# Shaping an antibody Fv against NrdH-redoxin

The target is bacterial NrdH-redoxin: MTDKVVVYTSPSCSWCRKLKSYLKAANVSFKEVDVSKDPSKAEELYRKSGQMGVPVTLVGSNVIVGFDKQKIDSLLGIH

The starting Fv, numbered sequentially along each chain, is: VH: EVQLVESGGGLVQPGGSLRLSCAASGLTVSSNFMRWVRQAPGKGLEWVSLIRPSGKTHYADSVKGRFIISRHNSKNILYLQMNSLRAEDTAVYFCARMLFSEDRDVWGQGTAVTVSA VL: DIQLTQSPSFLSASVGDRVTITCRASQGINLTLAWYQQKPGRAPKLLIYAAYMPLSGVPSRFSGSGSGTVFTLTISSLQPEDFATYYCQQFKRLPFTFGQGTKLEIK

Co-folded model of the target and the binder:
């Protein structure tokens, strides 16, 4: 994959589980960042996305808030 | 079980001060974006202040310079120091976590502040 | 500051009705919009965040939509327990403002 995919999540996040399952089914590799484990990760989420909710997906320089399937598919070439 | 409990509200004269406390259990105040939101009688919700995990603070223009949000990490308590109080500050004050996770929104029950001569 | 304007401010409807509440932002906020329900004497309860993502345990009759500047909260079949005031809040840019509220009365 030419663009790095990072997904910000928390343990009790049902939308995060749906998103991770979708990416796995589409054979997309991603790094998971648990924002609840470390205050610095919560700050990182805020710095990168401007907001405090999960999930957030980074595809290169693109920031996707929530499970925005159309935007994810477009940026990752998923059909 | 996650719980926030506010205290310290009461009746105060204009120009007076109060410190509100928010005791947390089941969540760590210093690891969360914590906020104060107020609601004047019969009115809507107003965001008041935020403290970030880094300790950085933010305020609504209506309270900037008069209110100070802070926390005591080892006691796991969020504070709101309210100085130079005005009649317009009369409200129920809620502490809440600013949501990072969809699993549960967490708010306290609120503490009432009345600013009256 | 980003202003949020809700419409209508007051709404009266019957059990079983489909109800739509609109929140308009003065600037684009992408999907950074939350919906809350508040019953008298109670703290607000978050229903939907990121414009369309309901919290766990929120009844399926509640849905959110919209992007940019116009957002809607829809209750597909109104129930007696849905009597409440509803607020939108943006969290795109500090200060994280609320809409003025929509009071929903059930006949």
């Amino acid at each position: 994959m030419t663009d790095k995919v990072v997904v910000y999540t928390s343990p009790s996040c049902s939308w995060c589980r749906k998103l991770k399952s979708y990416l796995k089914a589409a054979n997309v590799s991603f790094k998971e960042v648990d924002v609840s484990k470390d205050p610095s990760k919560a700050e990182e989420l805020y710095r990168k996305s401007g907001q405090m909710g999960v999930p957030v997906t980074l595809v290169g320089s693109n920031v996707i808030v929530g499970f925005d399937k159309q935007k994810i598919d477009s940026l990752l070439g998923i059909h | 079980e996650v719980q926030l409990v506010e205290s310290g509200g009461g009746l105060v004269q204009p120009g007076g001060s109060l410190r509100l406390s928010c005791a947390a259990s089941g969540l760590t105040v210093s690891s969360n974006f914590m906020r104060w939101v107020r609601q004047a009688p019969g009115k809507g919700l107003e965001w008041v202040s935020l403290i970030r995990p880094s300790g950085k603070t933010h305020y609504a223009d209506s309270v900037k310079g008069r209110f100070i949000i802070s926390r005591h990490n080892s006691k796991n308590i969020l504070y709101l120091q309210m100085n130079s109080l005005r009649a317009e500050d009369t409200a129920v004050y809620f502490c809440a976590r600013m949501l990072f996770s969809e699993d549960r929104d967490v708010w306290g029950q609120g503490t009432a502040v009345t600013v009256s001569a | 500051d980003i202003q949020l304007t809700q419409s209508p401010s007051f709404l009266s409807a019957s059990v079983g009705d489909r109800v739509t509440i609109t929140c308009r932002a003065s600037q684009g906020i992408n999907l950074t919009l939350a919906w809350y329900q508040q019953k008298p004497g109670r703290a607000p309860k978050l229903l939907i965040y990121a414009a369309y993502m309901p919290l766990s345990g929120v009844p399926s009759r509640f849905s959110g939509s919209g992007s940019g500047t116009v957002f809607t909260l829809t209750i597909s079949s109104l129930q007696p327990e849905d009597f409440a005031t509803y607020y939108c809040q943006q969290f795109k840019r500090l200060p994280f403002t609320f809409g003025q509220g929509t009071k929903l009365e059930i006949k």

All structures and binding changes described here are computed predictions, not measurements.

## Light CDR2 and the heavy-chain loops

What consequence do heavy Leu99Arg, light Tyr52Asn and light Met53Trp have for binding? Predicted binding becomes weaker, so the starting design remains the current lead. Light Tyr52 rests against target Phe67 and hydrogen-bonds to the backbone of Phe67 and Asp68, whereas the shorter Asn makes no lasting contact. Light Trp53 keeps target Trp15 but loses Gly66. Heavy 99 is peripheral either way, so the light-chain losses are the likelier cause.

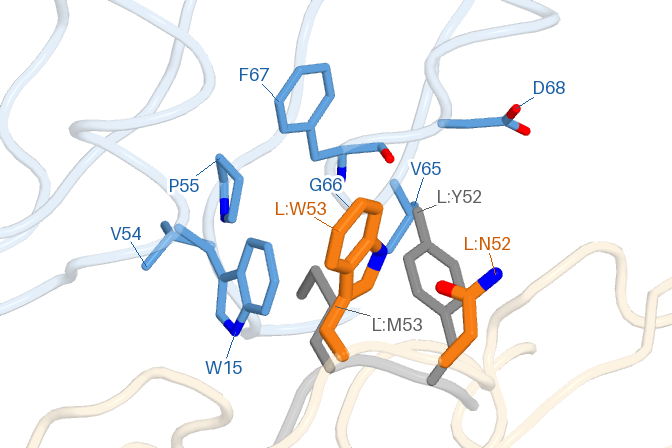
Light Met53Trp and Tyr52Asn near target Trp15, Phe67 and Asp68, with old side chains gray, new ones orange and target residues blue. Each close-up shows one of several predicted models, with close polar atoms joined by dashes; a bond that most other predictions lack is treated as absent in the text.

Any binding penalty from heavy Arg52Lys with light Tyr49Ile? Yes, a penalty is predicted. Heavy Arg52 forms a salt bridge with Glu43 on a target helix and lies against Tyr46. Lys keeps the charge but only grazes Glu43, suggesting that arginine's reach and flat end group matter. Light Ile49 also lacks tyrosine's hydrogen bond to the target Val54 backbone, so either mutation could be responsible.

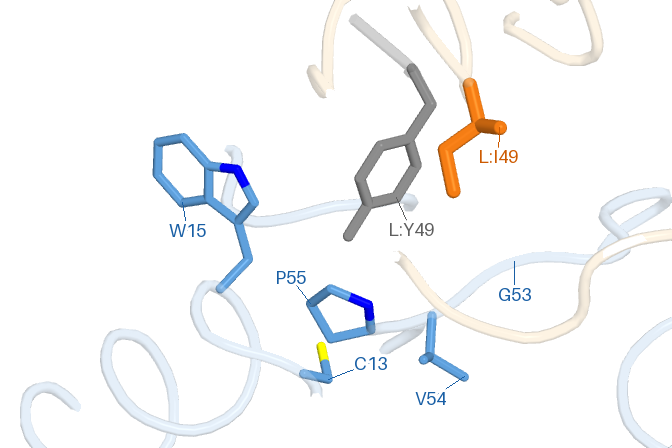
Light Tyr49Ile beside target Gly53 and Val54.

If you tried heavy Arg52Lys, heavy Leu99Ala and light Tyr49His, what would you anticipate? A large decline in predicted binding. The same salt bridge and backbone hydrogen bond disappear; histidine can donate a hydrogen bond but may be too short here. Heavy Ala99 gives up a faint contact with target Met52, and light Phe96 shifts from that methionine to target Tyr46.

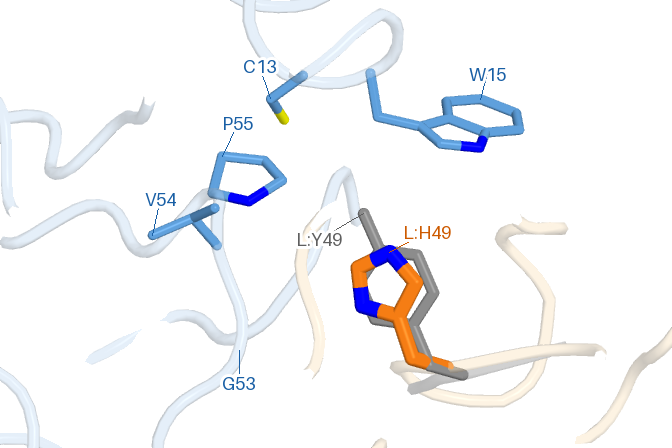
Light Tyr49His beside target Trp15, Gly53 and Val54.

If we introduced heavy Phe33Tyr and light Phe91Gln, should we expect improvement? No, expect a decline. Heavy Tyr33 retains the ring's contacts with target Ala42, Glu43, Tyr46 and Met52, and adds a hydrogen bond to Glu43. Light Gln91, however, fails to replace an aromatic ring's packing against target Gln51, a loss that may outweigh the new bond.

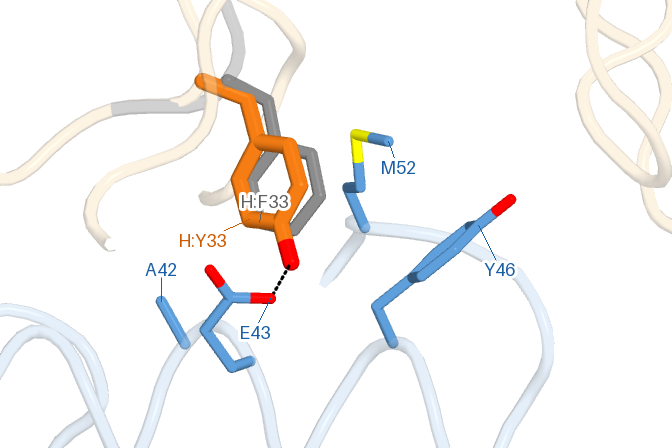
Heavy Phe33Tyr among target Ala42, Glu43, Tyr46 and Met52.

## Heavy CDR3 and the surface around target Met52

If we make heavy Ser31Gln, Leu99Arg and Ser101Ala, do we lose affinity? No, predicted affinity is about the same, and the current lead stays. Heavy Ala101 cannot make serine's hydrogen bond to target Ser10, while heavy Gln31 gains packing against target Pro39 and heavy Arg99 remains marginal. These effects may cancel, or each may be small.

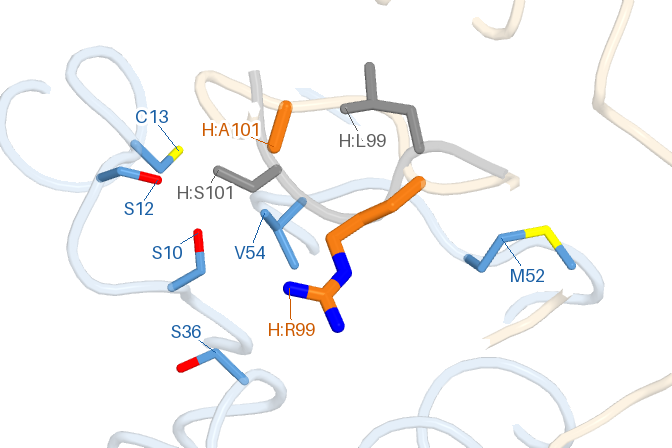
Heavy Ser101Ala and Leu99Arg near target Ser10, Ser36 and Met52.

What do heavy Phe33Arg and Phe100Met do to binding? Predicted binding becomes much weaker. In the current lead, heavy Phe100 nestles among target Val35, Ala42, Leu45 and Met52, and its backbone pairs with those of Met52 and Val54. Heavy Phe33 covers part of the same patch. The variant cannot be placed reliably, so its contacts are unknown, but putting a charge on this largely nonpolar surface is plausibly costly.

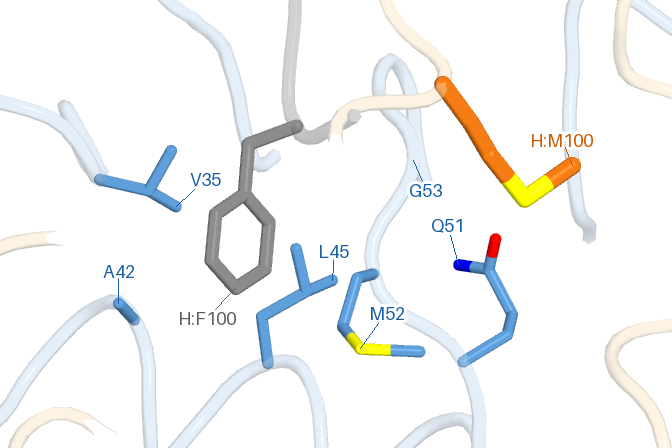
Heavy Phe100Met, laid onto the earlier design's pose, near target Val35, Leu45 and Met52.

Is there a penalty for heavy Arg52Glu, heavy Phe100Lys and light Tyr52His? Yes, a large one is predicted. Again no trustworthy arrangement emerges, leaving only chemical inference. Heavy Glu52 would face the like charge of target Glu43, heavy Lys100 would enter a hydrophobic patch, and light His52 might not preserve the contacts with target Phe67 and Asp68.

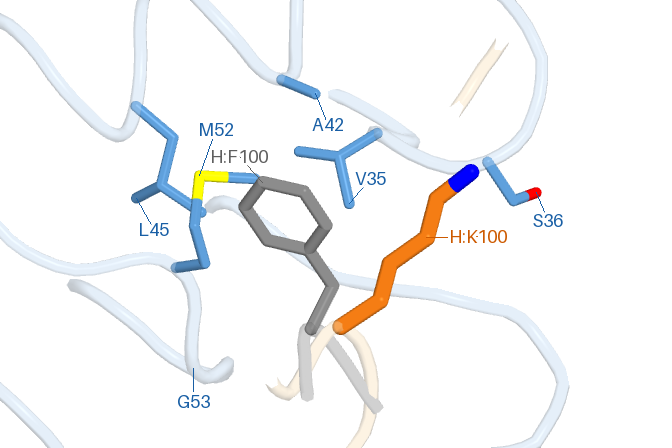
Heavy Phe100Lys with target Val35, Ala42, Leu45 and Met52.

What outcome would you anticipate from heavy Pro53Leu with Phe100His? A decline in modelled binding. Heavy Leu53 still meets target Pro39 and Glu43, although neighboring heavy Arg52 and Ser54 lose some of their hold on Glu43. Heavy His100 only brushes target Val35 and Met52, and the backbone pairing is gone. A polar ring seems a poor match for this patch.

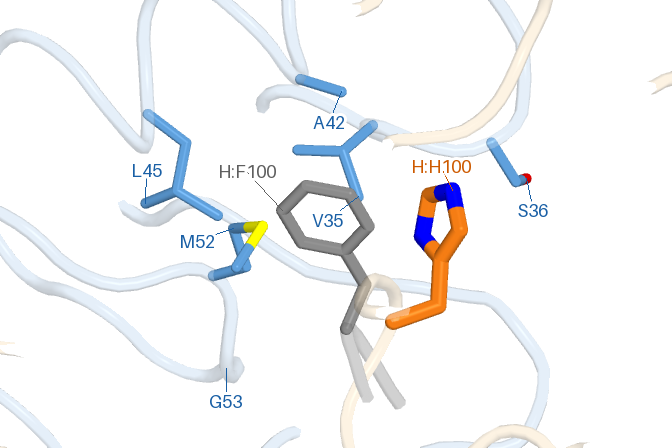
Heavy Phe100His near target Val35, Leu45 and Met52.

Should heavy Arg52Tyr, heavy Met98Trp and light Tyr52Lys improve the binder? No, weaker binding is expected. Heavy Tyr52 still lies against target Glu43 and Tyr46, but trades the salt bridge for a hydrogen bond to Tyr46. Heavy Trp98 keeps contact with target Met52 while light Phe96 loses it, and light Lys52 lets go of target Phe67 and Asp68. This round cannot separate those costs.

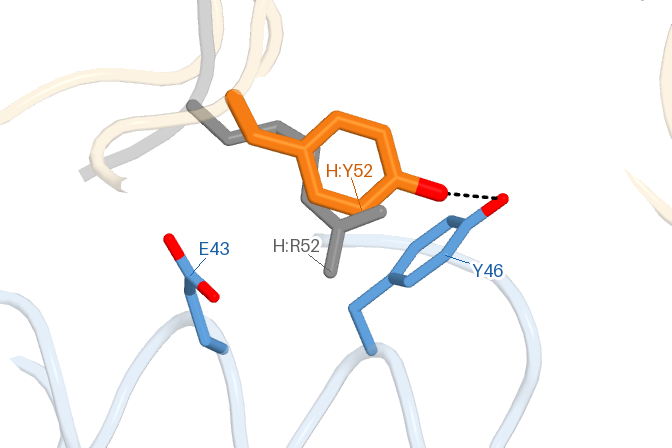
Heavy Arg52Tyr beside target Glu43 and Tyr46.

Do we lose affinity with heavy Ser30Pro and Asp103Gly? No, computed affinity is roughly kept, though neither mutation is carried forward. Heavy 30 skims target Pro39 either way. Glycine removes heavy Asp103's hydrogen bond and packing with target Ser12, while light Tyr52 gains contact with target Trp15. The aspartate appears dispensable in this setting.

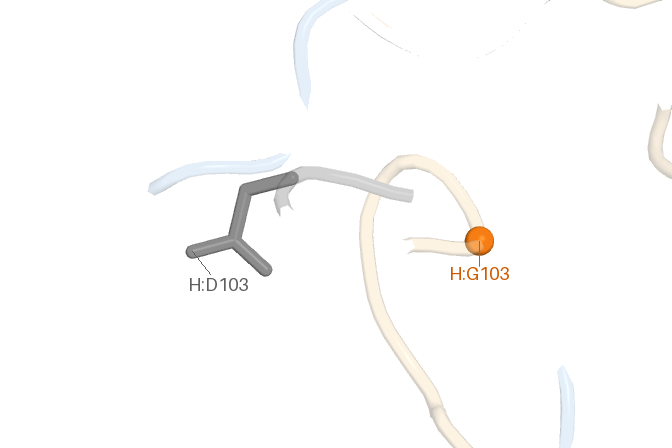
Heavy Asp103Gly, with the old binder laid onto the new pose and no target residue near enough to draw.

## The light chain along target Gln51 and Val65

What consequence do heavy Arg52Thr, light Tyr49Phe and light Phe91Leu have? Binding is predicted to weaken. Heavy Thr52 hydrogen-bonds to target Glu43 but cannot form a salt bridge. Light Phe49 sits against target Gly53 and Val54 without a hydroxyl for the backbone bond, and light Leu91 meets target Gln51 only loosely. Each loss could contribute.

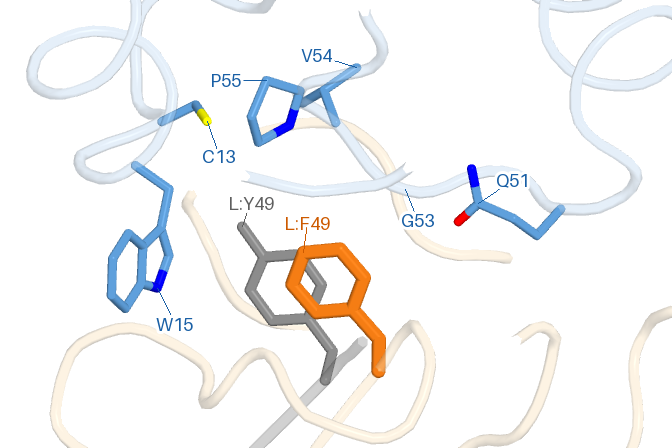
Light Tyr49Phe beside target Gly53 and Val54.

Any binding penalty from heavy Phe100Leu with light Phe91Tyr? None; the prediction is a bonus, and this variant becomes the current lead. Heavy Leu100 loses the ring's packing yet preserves the backbone hydrogen bonds to target Met52 and Val54. Light Tyr91 keeps an aromatic ring against target Gln51. The retained contacts suggest why the pair is tolerated, but they do not explain the gain.

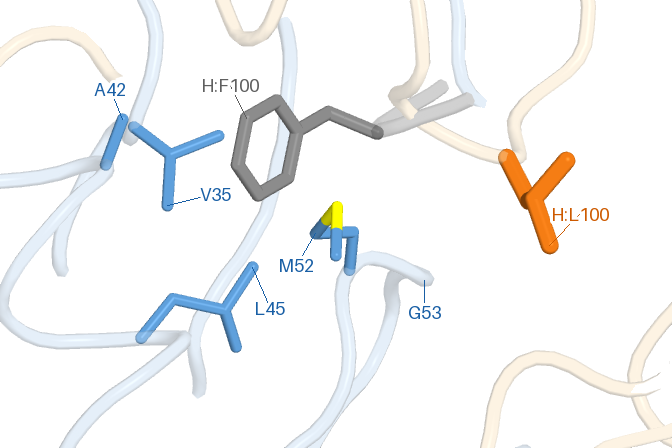
Heavy Phe100Leu near target Val35, Leu45 and Met52.

If you added heavy Asn32Tyr, light Asn30Asp and light Leu31Asn, what would you anticipate? An improvement in predicted binding, and all three join the current lead. Where light Leu31 hardly reaches target Val65, Asn settles against it and hydrogen-bonds to its backbone. An amide suits an exposed strand backbone, making this the most visible explanation. The other two positions make no stable target contact, though indirect effects remain possible.

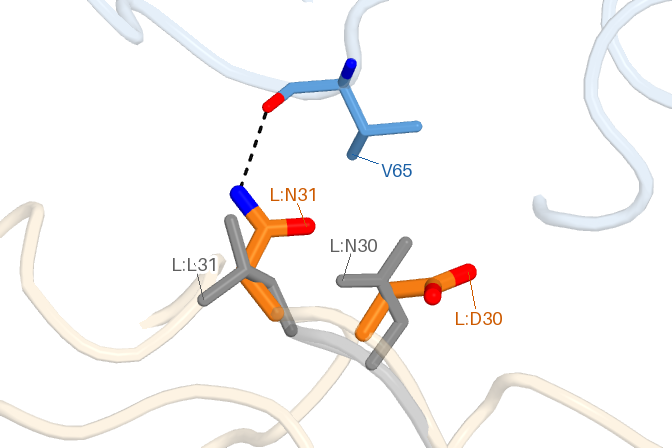
Light Leu31Asn and Asn30Asp with target Val65.

## The loops around target Cys13 and Trp15

If we introduced heavy Glu102His, heavy Asp103His and light Tyr49Ile, should we expect improvement? No, expect a steep decline. In the current lead, heavy Asp103 now hydrogen-bonds to target Ser12 and Ser14 and forms a salt bridge with Arg17; histidine loses all of these. Light Ile49 gives up target Trp15 and the Val54 backbone bond. Heavy His102 gains contacts along target Ser12 to Ser14, apparently too little to compensate.

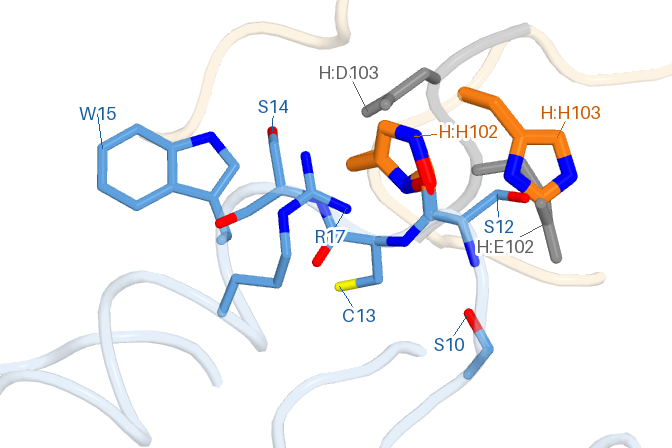
Heavy Asp103His and Glu102His near target Ser12, Ser14 and Arg17.

If we make heavy Leu99Gln, light Pro54Leu and light Ser56Glu, does affinity fall? No, predicted affinity holds about level, and the current lead is unchanged. Heavy Gln99 gains a hydrogen bond to the target Met52 backbone as heavy Leu100 loses its own. Light Glu56 forms a salt bridge with target Arg17, but light 54 and Tyr49 stop packing against target Trp15. The trades seem to balance.

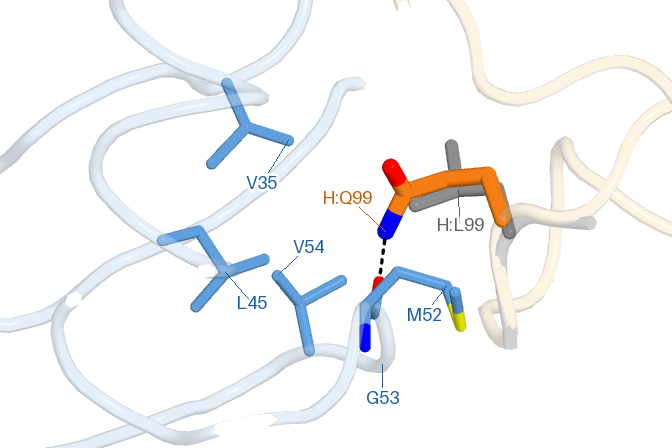
Heavy Leu99Gln beside target Met52, Gly53 and Val54.

How do heavy Phe33Val and Asp103Trp affect binding? It becomes much weaker in the prediction. The small heavy Val33 keeps target Met52 but no longer reaches Ala42 or Tyr46. Heavy Trp103 abandons the polar network with target Ser12, Ser14 and Arg17 and merely grazes Pro11. Weakening two separate patches may account for the size of the drop.

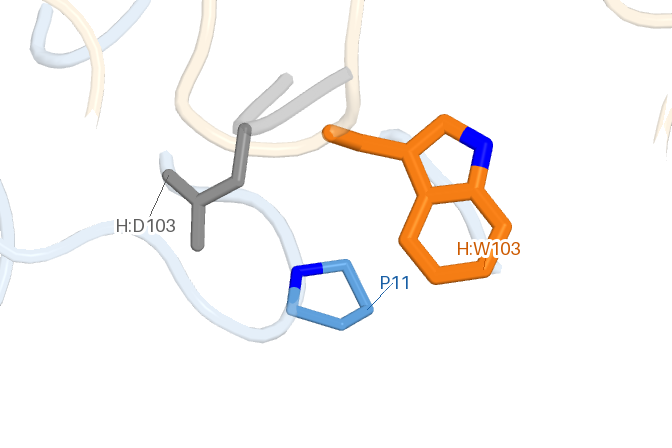
Heavy Asp103Trp near target Pro11, with the old binder laid onto the new pose.

Is there a penalty for heavy Val29Phe, heavy Glu102Asp and light Tyr52Phe? None; a gain is predicted, and all three enter the current lead. Heavy Glu102 is scarcely engaged, whereas Asp tucks against target Cys13, Ser14 and Trp15, hydrogen-bonding to Ser14 and to the backbone of Ser14 and Trp15. A short carboxylate suits the free backbone NH groups at a helix's start, and it seems to take over from heavy Asp103. Light Phe52 loses tyrosine's hydrogen bonds but lies against target Phe67 and Asp68, while heavy Phe29 makes no lasting contact. No single mutation can be credited.

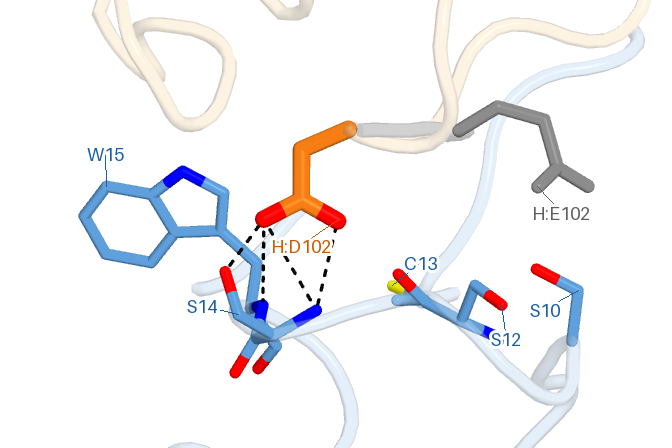
Heavy Glu102Asp beside target Cys13, Ser14 and Trp15.

What would you anticipate from heavy Ser101Val, heavy Asp103Asn and light Met53Trp? A large decline in computed binding, so none is kept. Each new residue finds a hydrogen bond, to target Ser10, Ser12 and Val65 respectively. Yet light Trp53 leaves target Trp15, and heavy Leu100 loses its backbone pairing with target Met52 and Val54. The local gains probably come at the price of unseating heavy CDR3.

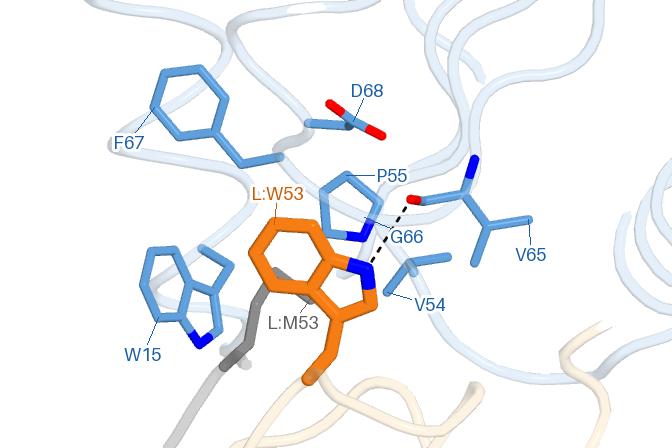
Light Met53Trp among target Trp15, Val65, Gly66 and Phe67.

## The whole interface

The best design carries heavy Val29Phe, Asn32Tyr, Phe100Leu and Glu102Asp with light Asn30Asp, Leu31Asn, Tyr52Phe and Phe91Tyr. Its interface is confidently modelled, and it is predicted to bind far better than the start.

Its sequence is: VH: EVQLVESGGGLVQPGGSLRLSCAASGLTFSSYFMRWVRQAPGKGLEWVSLIRPSGKTHYADSVKGRFIISRHNSKNILYLQMNSLRAEDTAVYFCARMLLSDDRDVWGQGTAVTVSA VL: DIQLTQSPSFLSASVGDRVTITCRASQGIDNTLAWYQQKPGRAPKLLIYAAFMPLSGVPSRFSGSGSGTVFTLTISSLQPEDFATYYCQQYKRLPFTFGQGTKLEIK

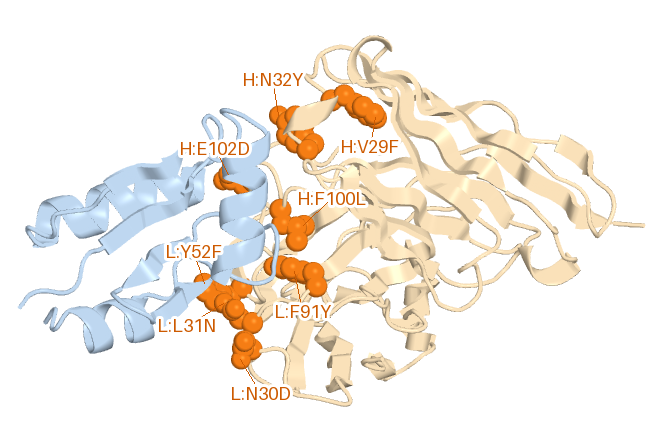
The final complex, with the target pale blue, the binder pale orange and side chains that differ from the start as orange spheres.

Around target Glu43, Tyr46 and Met52, the predictions favor Phe at heavy 33, a salt-bridging Arg at heavy 52, and Leu or Phe at heavy 100 with its backbone paired to the target. At target Ser14 and Trp15, they favor a short acid at heavy 102. On the light chain, they favor Tyr49 and Asn31 for bonding to the target backbone, Phe or Tyr at 52 and 91, and Met53 against target Trp15. Heavy 99 is comparatively tolerant.

They disfavor charged or polar residues at heavy 100, Arg or Val at heavy 33, bulky rings at heavy 103 or light 53, and replacing heavy Arg52 or light Tyr49. Because every round combines mutations, these preferences are inferences. Across the rounds, the predictions tend to favor new hydrogen bonds only when the central salt bridge, aromatic contacts and backbone pairing survive.